Mutating a helical minibinder against a potassium/proton antiporter regulatory subunit

A proline, set in a loop just beyond two alanines, is the landmark of this site on the CPA2 family potassium/proton antiporter regulatory subunit from Micrococcales. The site also takes in strands rich in valine and alanine, and helices that mix charged and nonpolar residues. All structures and changes in binding described here are computed predictions, not experimental observations.

The target sequence, possibly a single domain of the protein, is: MQITQTLLPGVGMRYDMTTARGVPLSVVVHREGQADLCVLDRDDPDDVRLQLALNEDEVDALAELLGAARIAEGLLDVTRAIPGLETARLAIEPGSPFAGHPLGSTRARTLTGCSIVAIVRGDDVVAAPGPDERLEAGDVLVVVGSATGIDQLRVRLQPA

The starting design, a 63-residue minibinder with two helices, is: SNEIFFRQLLYLYFQIKETEEELARVERDPSSSRREIRRVRRKLRFLEYRFKFVVRYLVRNNQ

Here is the predicted structure of the unmutated complex.
């Protein structure tokens, strides 16, 4: 597959490609960040079958949606070099030694190899929490790690 | 199967971390425009929104 680029003076850049099924696609990205996406007829390229005007935020959102799985496959290839990578939900019980303490005090990555990627607190989610995020009883940690590492972290988080 | 959502979870997590680093860099750099800083902040907020949606889905649908 080949993408053709054309400079549109005073407007932006035009990208043309043809899909594997033979559908011509034209994308004009304007200097201000908005875009026009055109799907053309395979038998008559002057016949526009679909035209979408996207603002800058919509362009960014669509680019992220289209690229997410392919980038994640690359990241998963790297993480698949770590055998048995799993997710788990680990609750912070009222008697946990970490209730009321910073997330970093768990030393989860250092001691267990696990990453704590989210905290679920009722209806709220703390995304990608930093080490200073305070843990509370009732929190559910979303954890990524090996089965062994997750078991080790579970034991660490339990009440004494 | 939750593999598609697990892939999205990991992708968004790493994108959030990378964008947090980018934000720190542009905020530190006196040559960065306020427009560029706002663009990176918007990107980070949208990534967090998407990430939170995936987390809520996985938590609610893995029972």

Each round mutates the current lead, the best design so far. In round 1, Y11K in the first helix decreases predicted affinity. The binder's Tyr11 hydrogen-bonds to target Glu64 and rests against Ala68, Ile71 and Ala72. With lysine the binder cannot be placed reliably, perhaps because a flexible, charged chain is a poor substitute for the ring on this largely nonpolar surface.

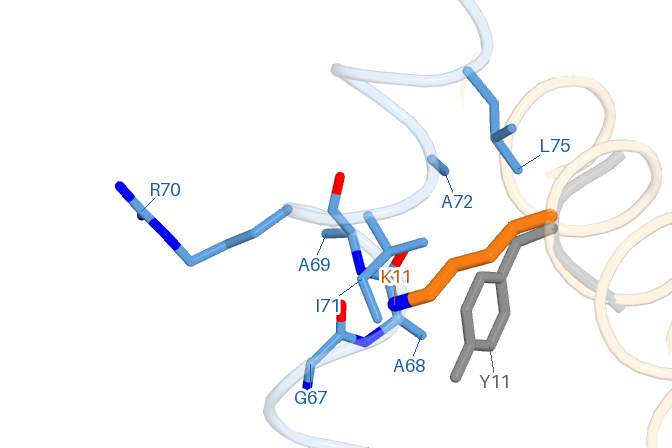
Y11K overlaid on the earlier pose near target Ala68, Ile71 and Ala72, with the old side chain gray, the new one orange and target residues blue. Each close-up shows one of several predicted models, with close polar atoms joined by dashes; the text follows the consensus of the predictions, so the two can differ.

Round 2 tries K17E, and the modelled interaction gets weaker. Lys17, further along the binder's first helix, hydrogen-bonds to the backbone of target Ala128. Glutamate cannot donate such a bond, which may contribute, although the variant's pose is too uncertain to inspect.

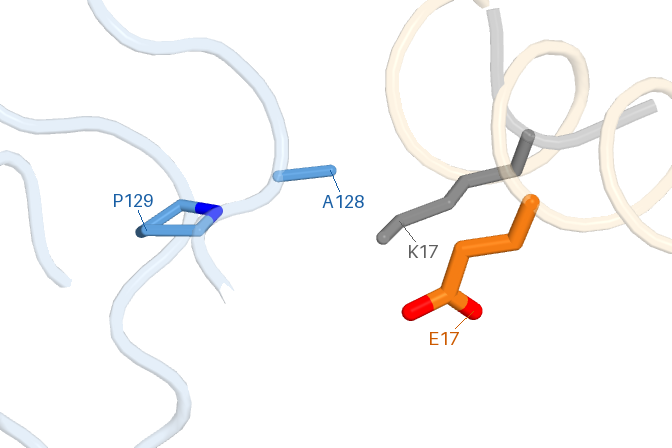
K17E beside target Ala128 and Pro129.

With K17L in round 3, predicted affinity is about the same. Leucine only grazes target Ala128 and the pose shifts: binder Leu10 reaches target Leu85, while salt bridges to target Arg80 and Asp57 disappear. The lysine's hydrogen bond thus seems dispensable, making negative charge the likelier problem with glutamate. Lys17 stays.

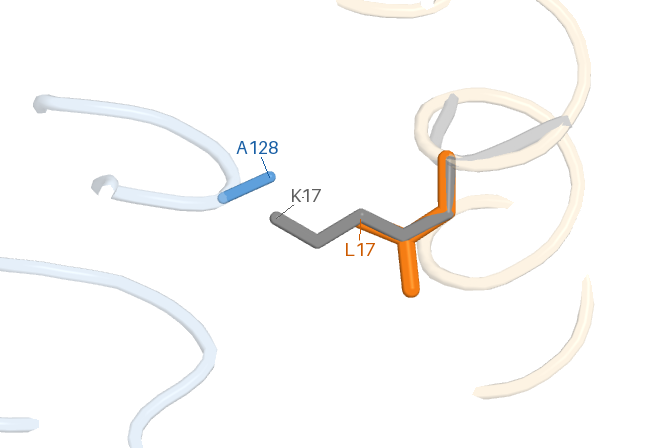
K17L at target Ala128, with the old binder superposed on the new pose.

In round 4, L9D weakens the modelled interaction. Leu9 of the binder's first helix lightly brushes target Thr87, Val117 and Val142. Aspartate yields no dependable pose, plausibly because a carboxylate gains little from shedding water beside two valines.

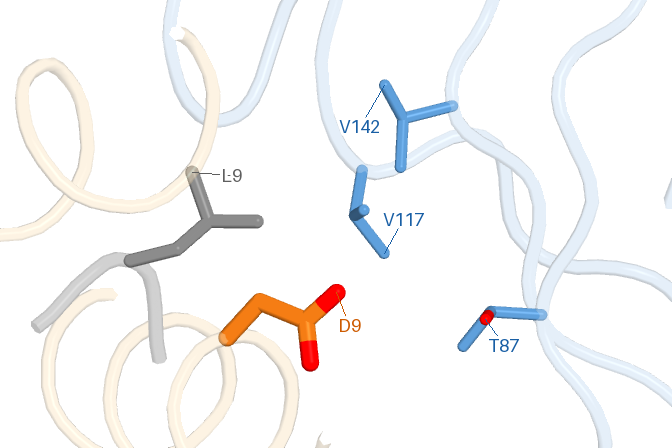
L9D near target Thr87, Val117 and Val142.

Round 5 introduces E48K in the second helix, and predicted affinity increases greatly. Both side chains lie against target Ala127. Elsewhere, binder Phe6 and Leu10 pick up target Glu86 and Leu85, while contacts with target Arg80 and Ala68 lapse. The lysine forms no salt bridge, but its charge may complement the target's Asp123 and Asp124 from a distance. This variant becomes the current lead.

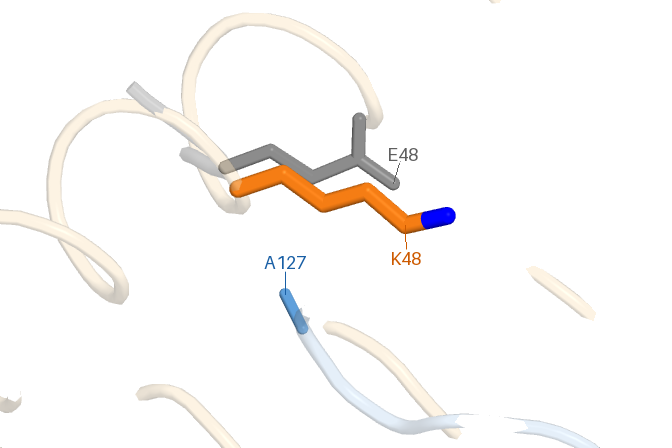
E48K against target Ala127.

Q15R, in round 6, leaves the modelled interaction essentially unchanged. Gln15 in the binder's first helix has no lasting partner, whereas arginine forms a salt bridge with target Glu64. Such a pair may only repay the cost of displacing water, and the mutation is not kept.

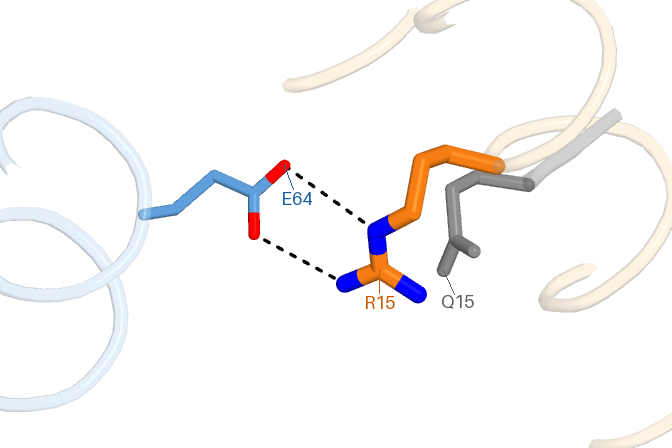
Q15R and target Glu64.

Round 7 brings Y11L, and the modelled interaction gets much weaker. In the current lead, Tyr11 leans on target Ile71 and Leu75; with leucine, no trustworthy pose emerges. Taken with the lysine result, this suggests that the pose depends on the ring's shape or reach, which hydrophobicity alone does not supply.

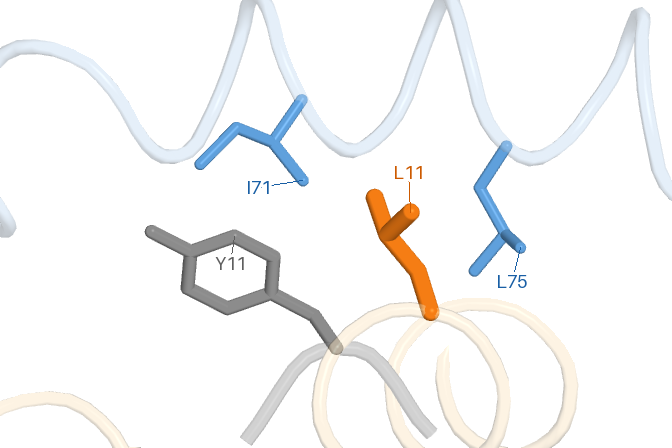
Y11L beside target Ile71 and Leu75.

After F14Y in round 8, predicted affinity holds steady. Neither ring at this position in the first helix touches the target consistently, so the added hydroxyl has no evident partner. The binder retains Phe14.

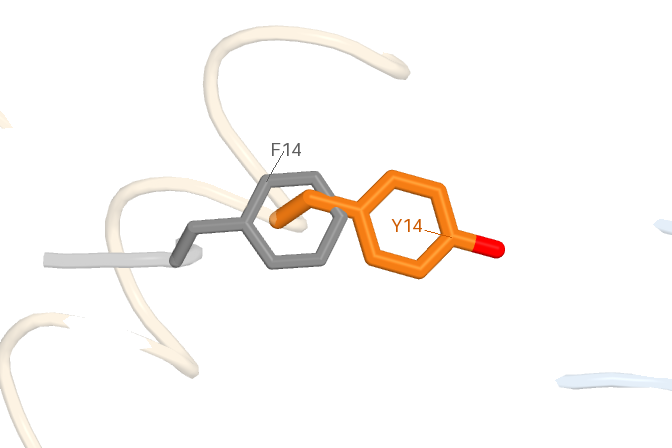
F14Y, with no target residue near enough to be drawn.

Round 9 tests K48M, and predicted affinity decreases sharply. Methionine is long enough that it might cover target Ala127 as the lysine does, yet the binder finds no well-defined placement. The benefit of Lys48 therefore probably comes from its positive charge, beyond the mere removal of glutamate.

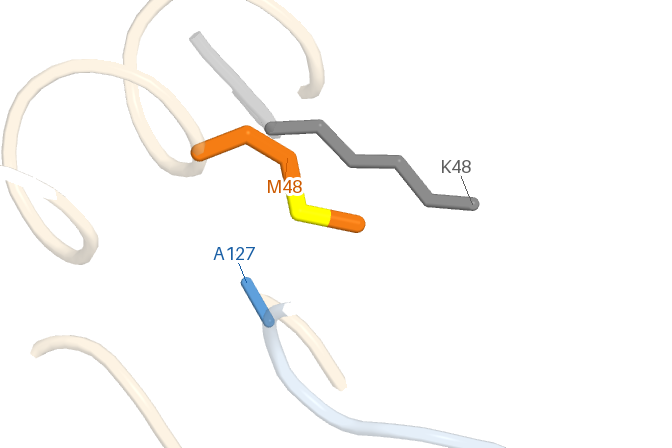
K48M at target Ala127.

With I4L in round 10, the modelled interaction is about as strong as before. Ile4, near the binder's amino terminus, only skims target Ala72, and leucine makes no persistent contact. The position appears peripheral, and isoleucine remains.

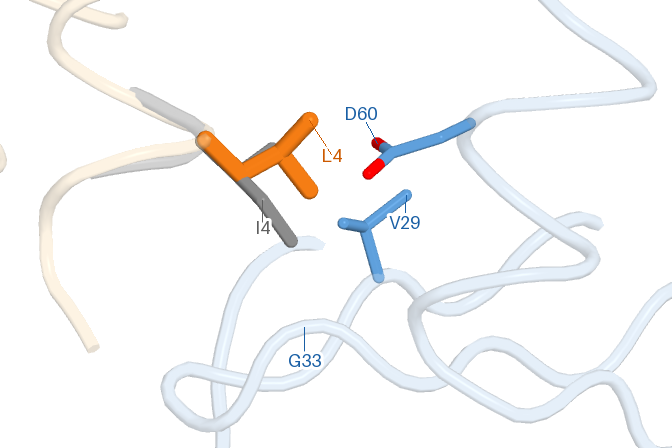
I4L with target Val29, Gly33 and Asp60, the old binder overlaid on the new pose.

Round 11 combines R7E + Y11A + K43R, and the modelled interaction becomes far weaker. Binder Arg7 rests on target Leu76, whereas glutamate lies against Arg80. Binder Ala11 gives up the tyrosine's hold on target Ile71 and Leu75, scarcely reaching Leu75 and Thr79. Position 43, in the second helix, has no stable contact either way. The pose shifts, losing contacts with target Leu85, Glu86 and Ala118, but no single mutation can be blamed.

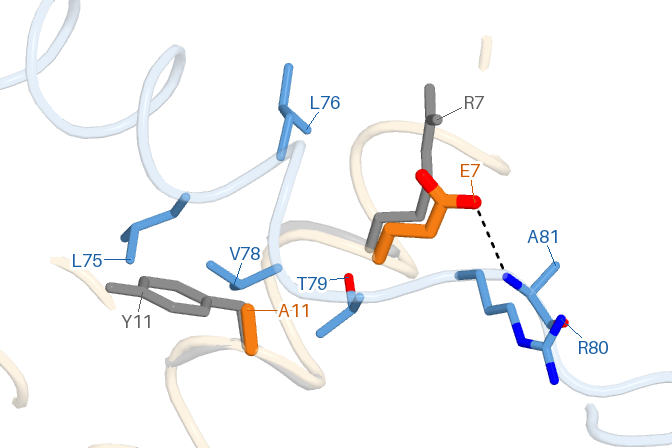
R7E + Y11A near target Leu75, Leu76, Thr79 and Arg80, with the old binder superposed on the new pose.

Round 12 combines F6A + Y11A + L58W, and predicted affinity increases. Leu58 in the binder's second helix has no regular partner, but tryptophan spreads across target Thr87, Ala88, Arg89 and Val142, a strand surface suited to a broad ring. Binder Phe6 touches target Glu86, Thr87 and Val144, while the smaller alanine sits against Leu85 and Glu86. Position 11 trades target Ile71 for Leu76 and keeps Leu75.

Binder Glu3 and Arg7 also gain hydrogen bonds to the backbone of target Gly84 and Thr79, although binder Arg50 loses its salt bridge to target Glu64. This rearrangement may explain why Tyr11 can now be spared. The three mutations share the credit and pass together into the current lead.

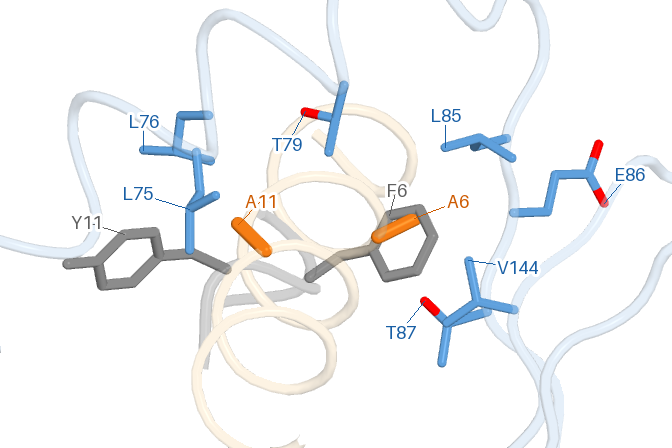
F6A + Y11A near target Leu75, Leu76, Leu85 and Glu86, with the old binder superposed on the new pose.

In round 13, V59I decreases predicted affinity. Val59, late in the binder's second helix, is in marginal contact with target Arg89 and Val120. Isoleucine settles against Val120, but binder Leu9 parts from target Val117, a loss that may outweigh the local gain.

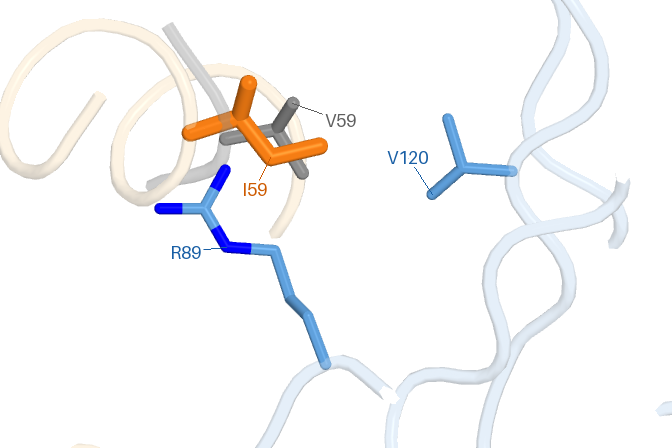
V59I beside target Arg89 and Val120.

F51L follows in round 14, and the modelled interaction gets stronger. Phe51 of the binder's second helix covers target Val117, Ala118 and Ala127; leucine instead meets Ala127 and Ala128. Binder Leu9 gains target Val144, binder Tyr13 gains target Ser115, and binder Arg42 forms a salt bridge with target Asp57. The smaller side chain may let both helices seat more closely, and it is carried forward.

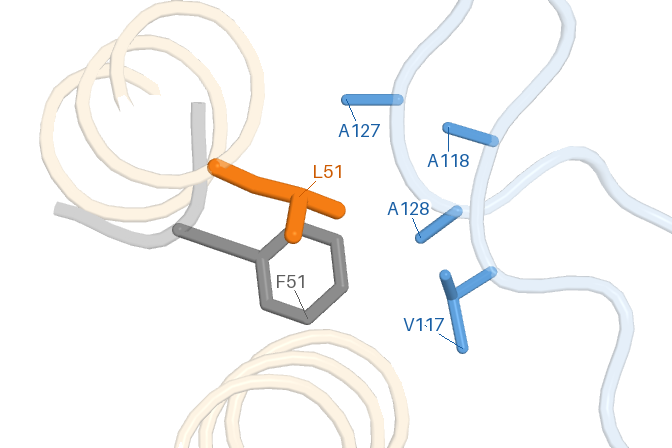
F51L among target Val117, Ala118, Ala127 and Ala128.

Round 15 makes R7A, with little change in predicted affinity. Binder Arg7 hydrogen-bonds to the backbone of target Thr79 and Ile82, whereas alanine simply touches Ile82. New contacts from binder Ile4 to target Ala81 and from binder Gln8 to target Val78 may compensate. The current lead keeps its arginine.

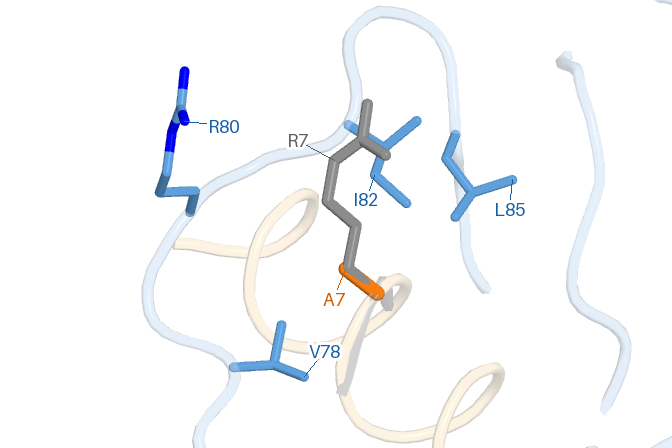
R7A near target Val78, Arg80, Ile82 and Leu85, the old binder overlaid on the new pose.

Q15R returns in round 16, and the modelled interaction stays about level. Glutamine and arginine now both lie along target Ile71 and Leu75, whose nonpolar side chains offer the added charge no partner. The binder retains Gln15.

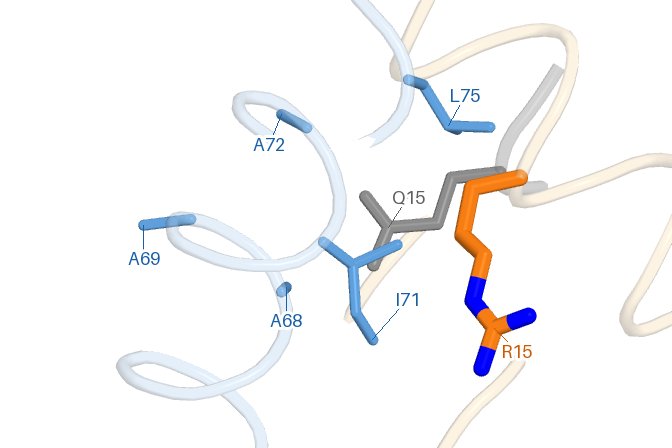
Q15R alongside target Ile71 and Leu75.

Round 17 repeats V59I, and predicted affinity hardly moves. Isoleucine again makes closer contact with target Val120, this time with no loss elsewhere. That may be why it is tolerated in this background, but it is not adopted.

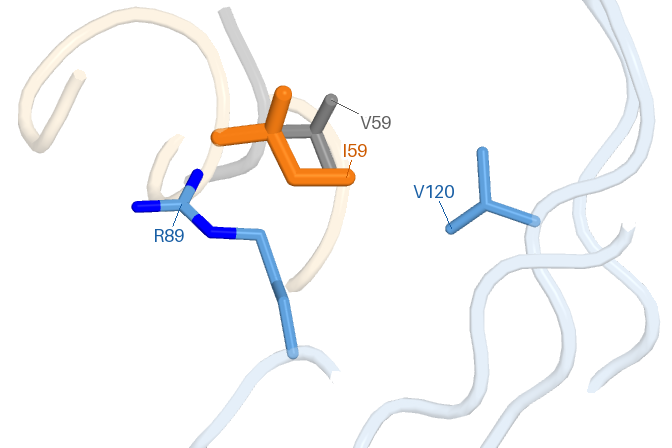
V59I with target Arg89 and Val120.

The best design is the lead from round 14. It carries F6A + Y11A + E48K + F51L + L58W, has a confidently modelled interface, and far exceeds the starting design in predicted affinity.

Its sequence is: SNEIFARQLLALYFQIKETEEELARVERDPSSSRREIRRVRRKLRFLKYRLKFVVRYWVRNNQ

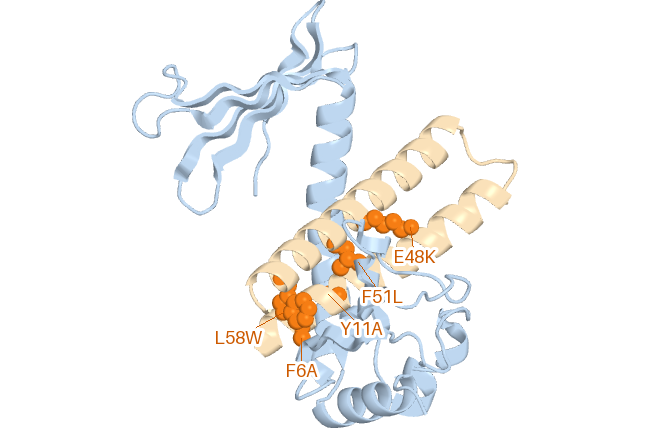
The final complex, with the target pale blue, the binder pale orange and the side chains that differ from the start as orange spheres.

The predictions favor a binder that covers the target's small, nonpolar strand residues with closely fitting side chains. On the binder's second helix, the clearest preferences are lysine at 48, over glutamate or methionine, and leucine at 51, over phenylalanine, both beside target Ala127. Tryptophan at 58, spanning target Thr87 to Arg89 and Val142, is favored as a set with alanines at 6 and 11. On the first helix, nonpolar Leu9 lies against target Val117 and Val144. Binder Leu10, Tyr13 and Val55 extend this cover and Arg42 pairs with target Asp57, although these residues are untested by mutation.

The predictions disfavor acidic side chains at binder positions 9, 17 and 48, and replacing Tyr11 with lysine or leucine alone. They give no reason to enlarge Val59 to isoleucine or to put arginine at 15, where even a new salt bridge leaves predicted affinity about the same.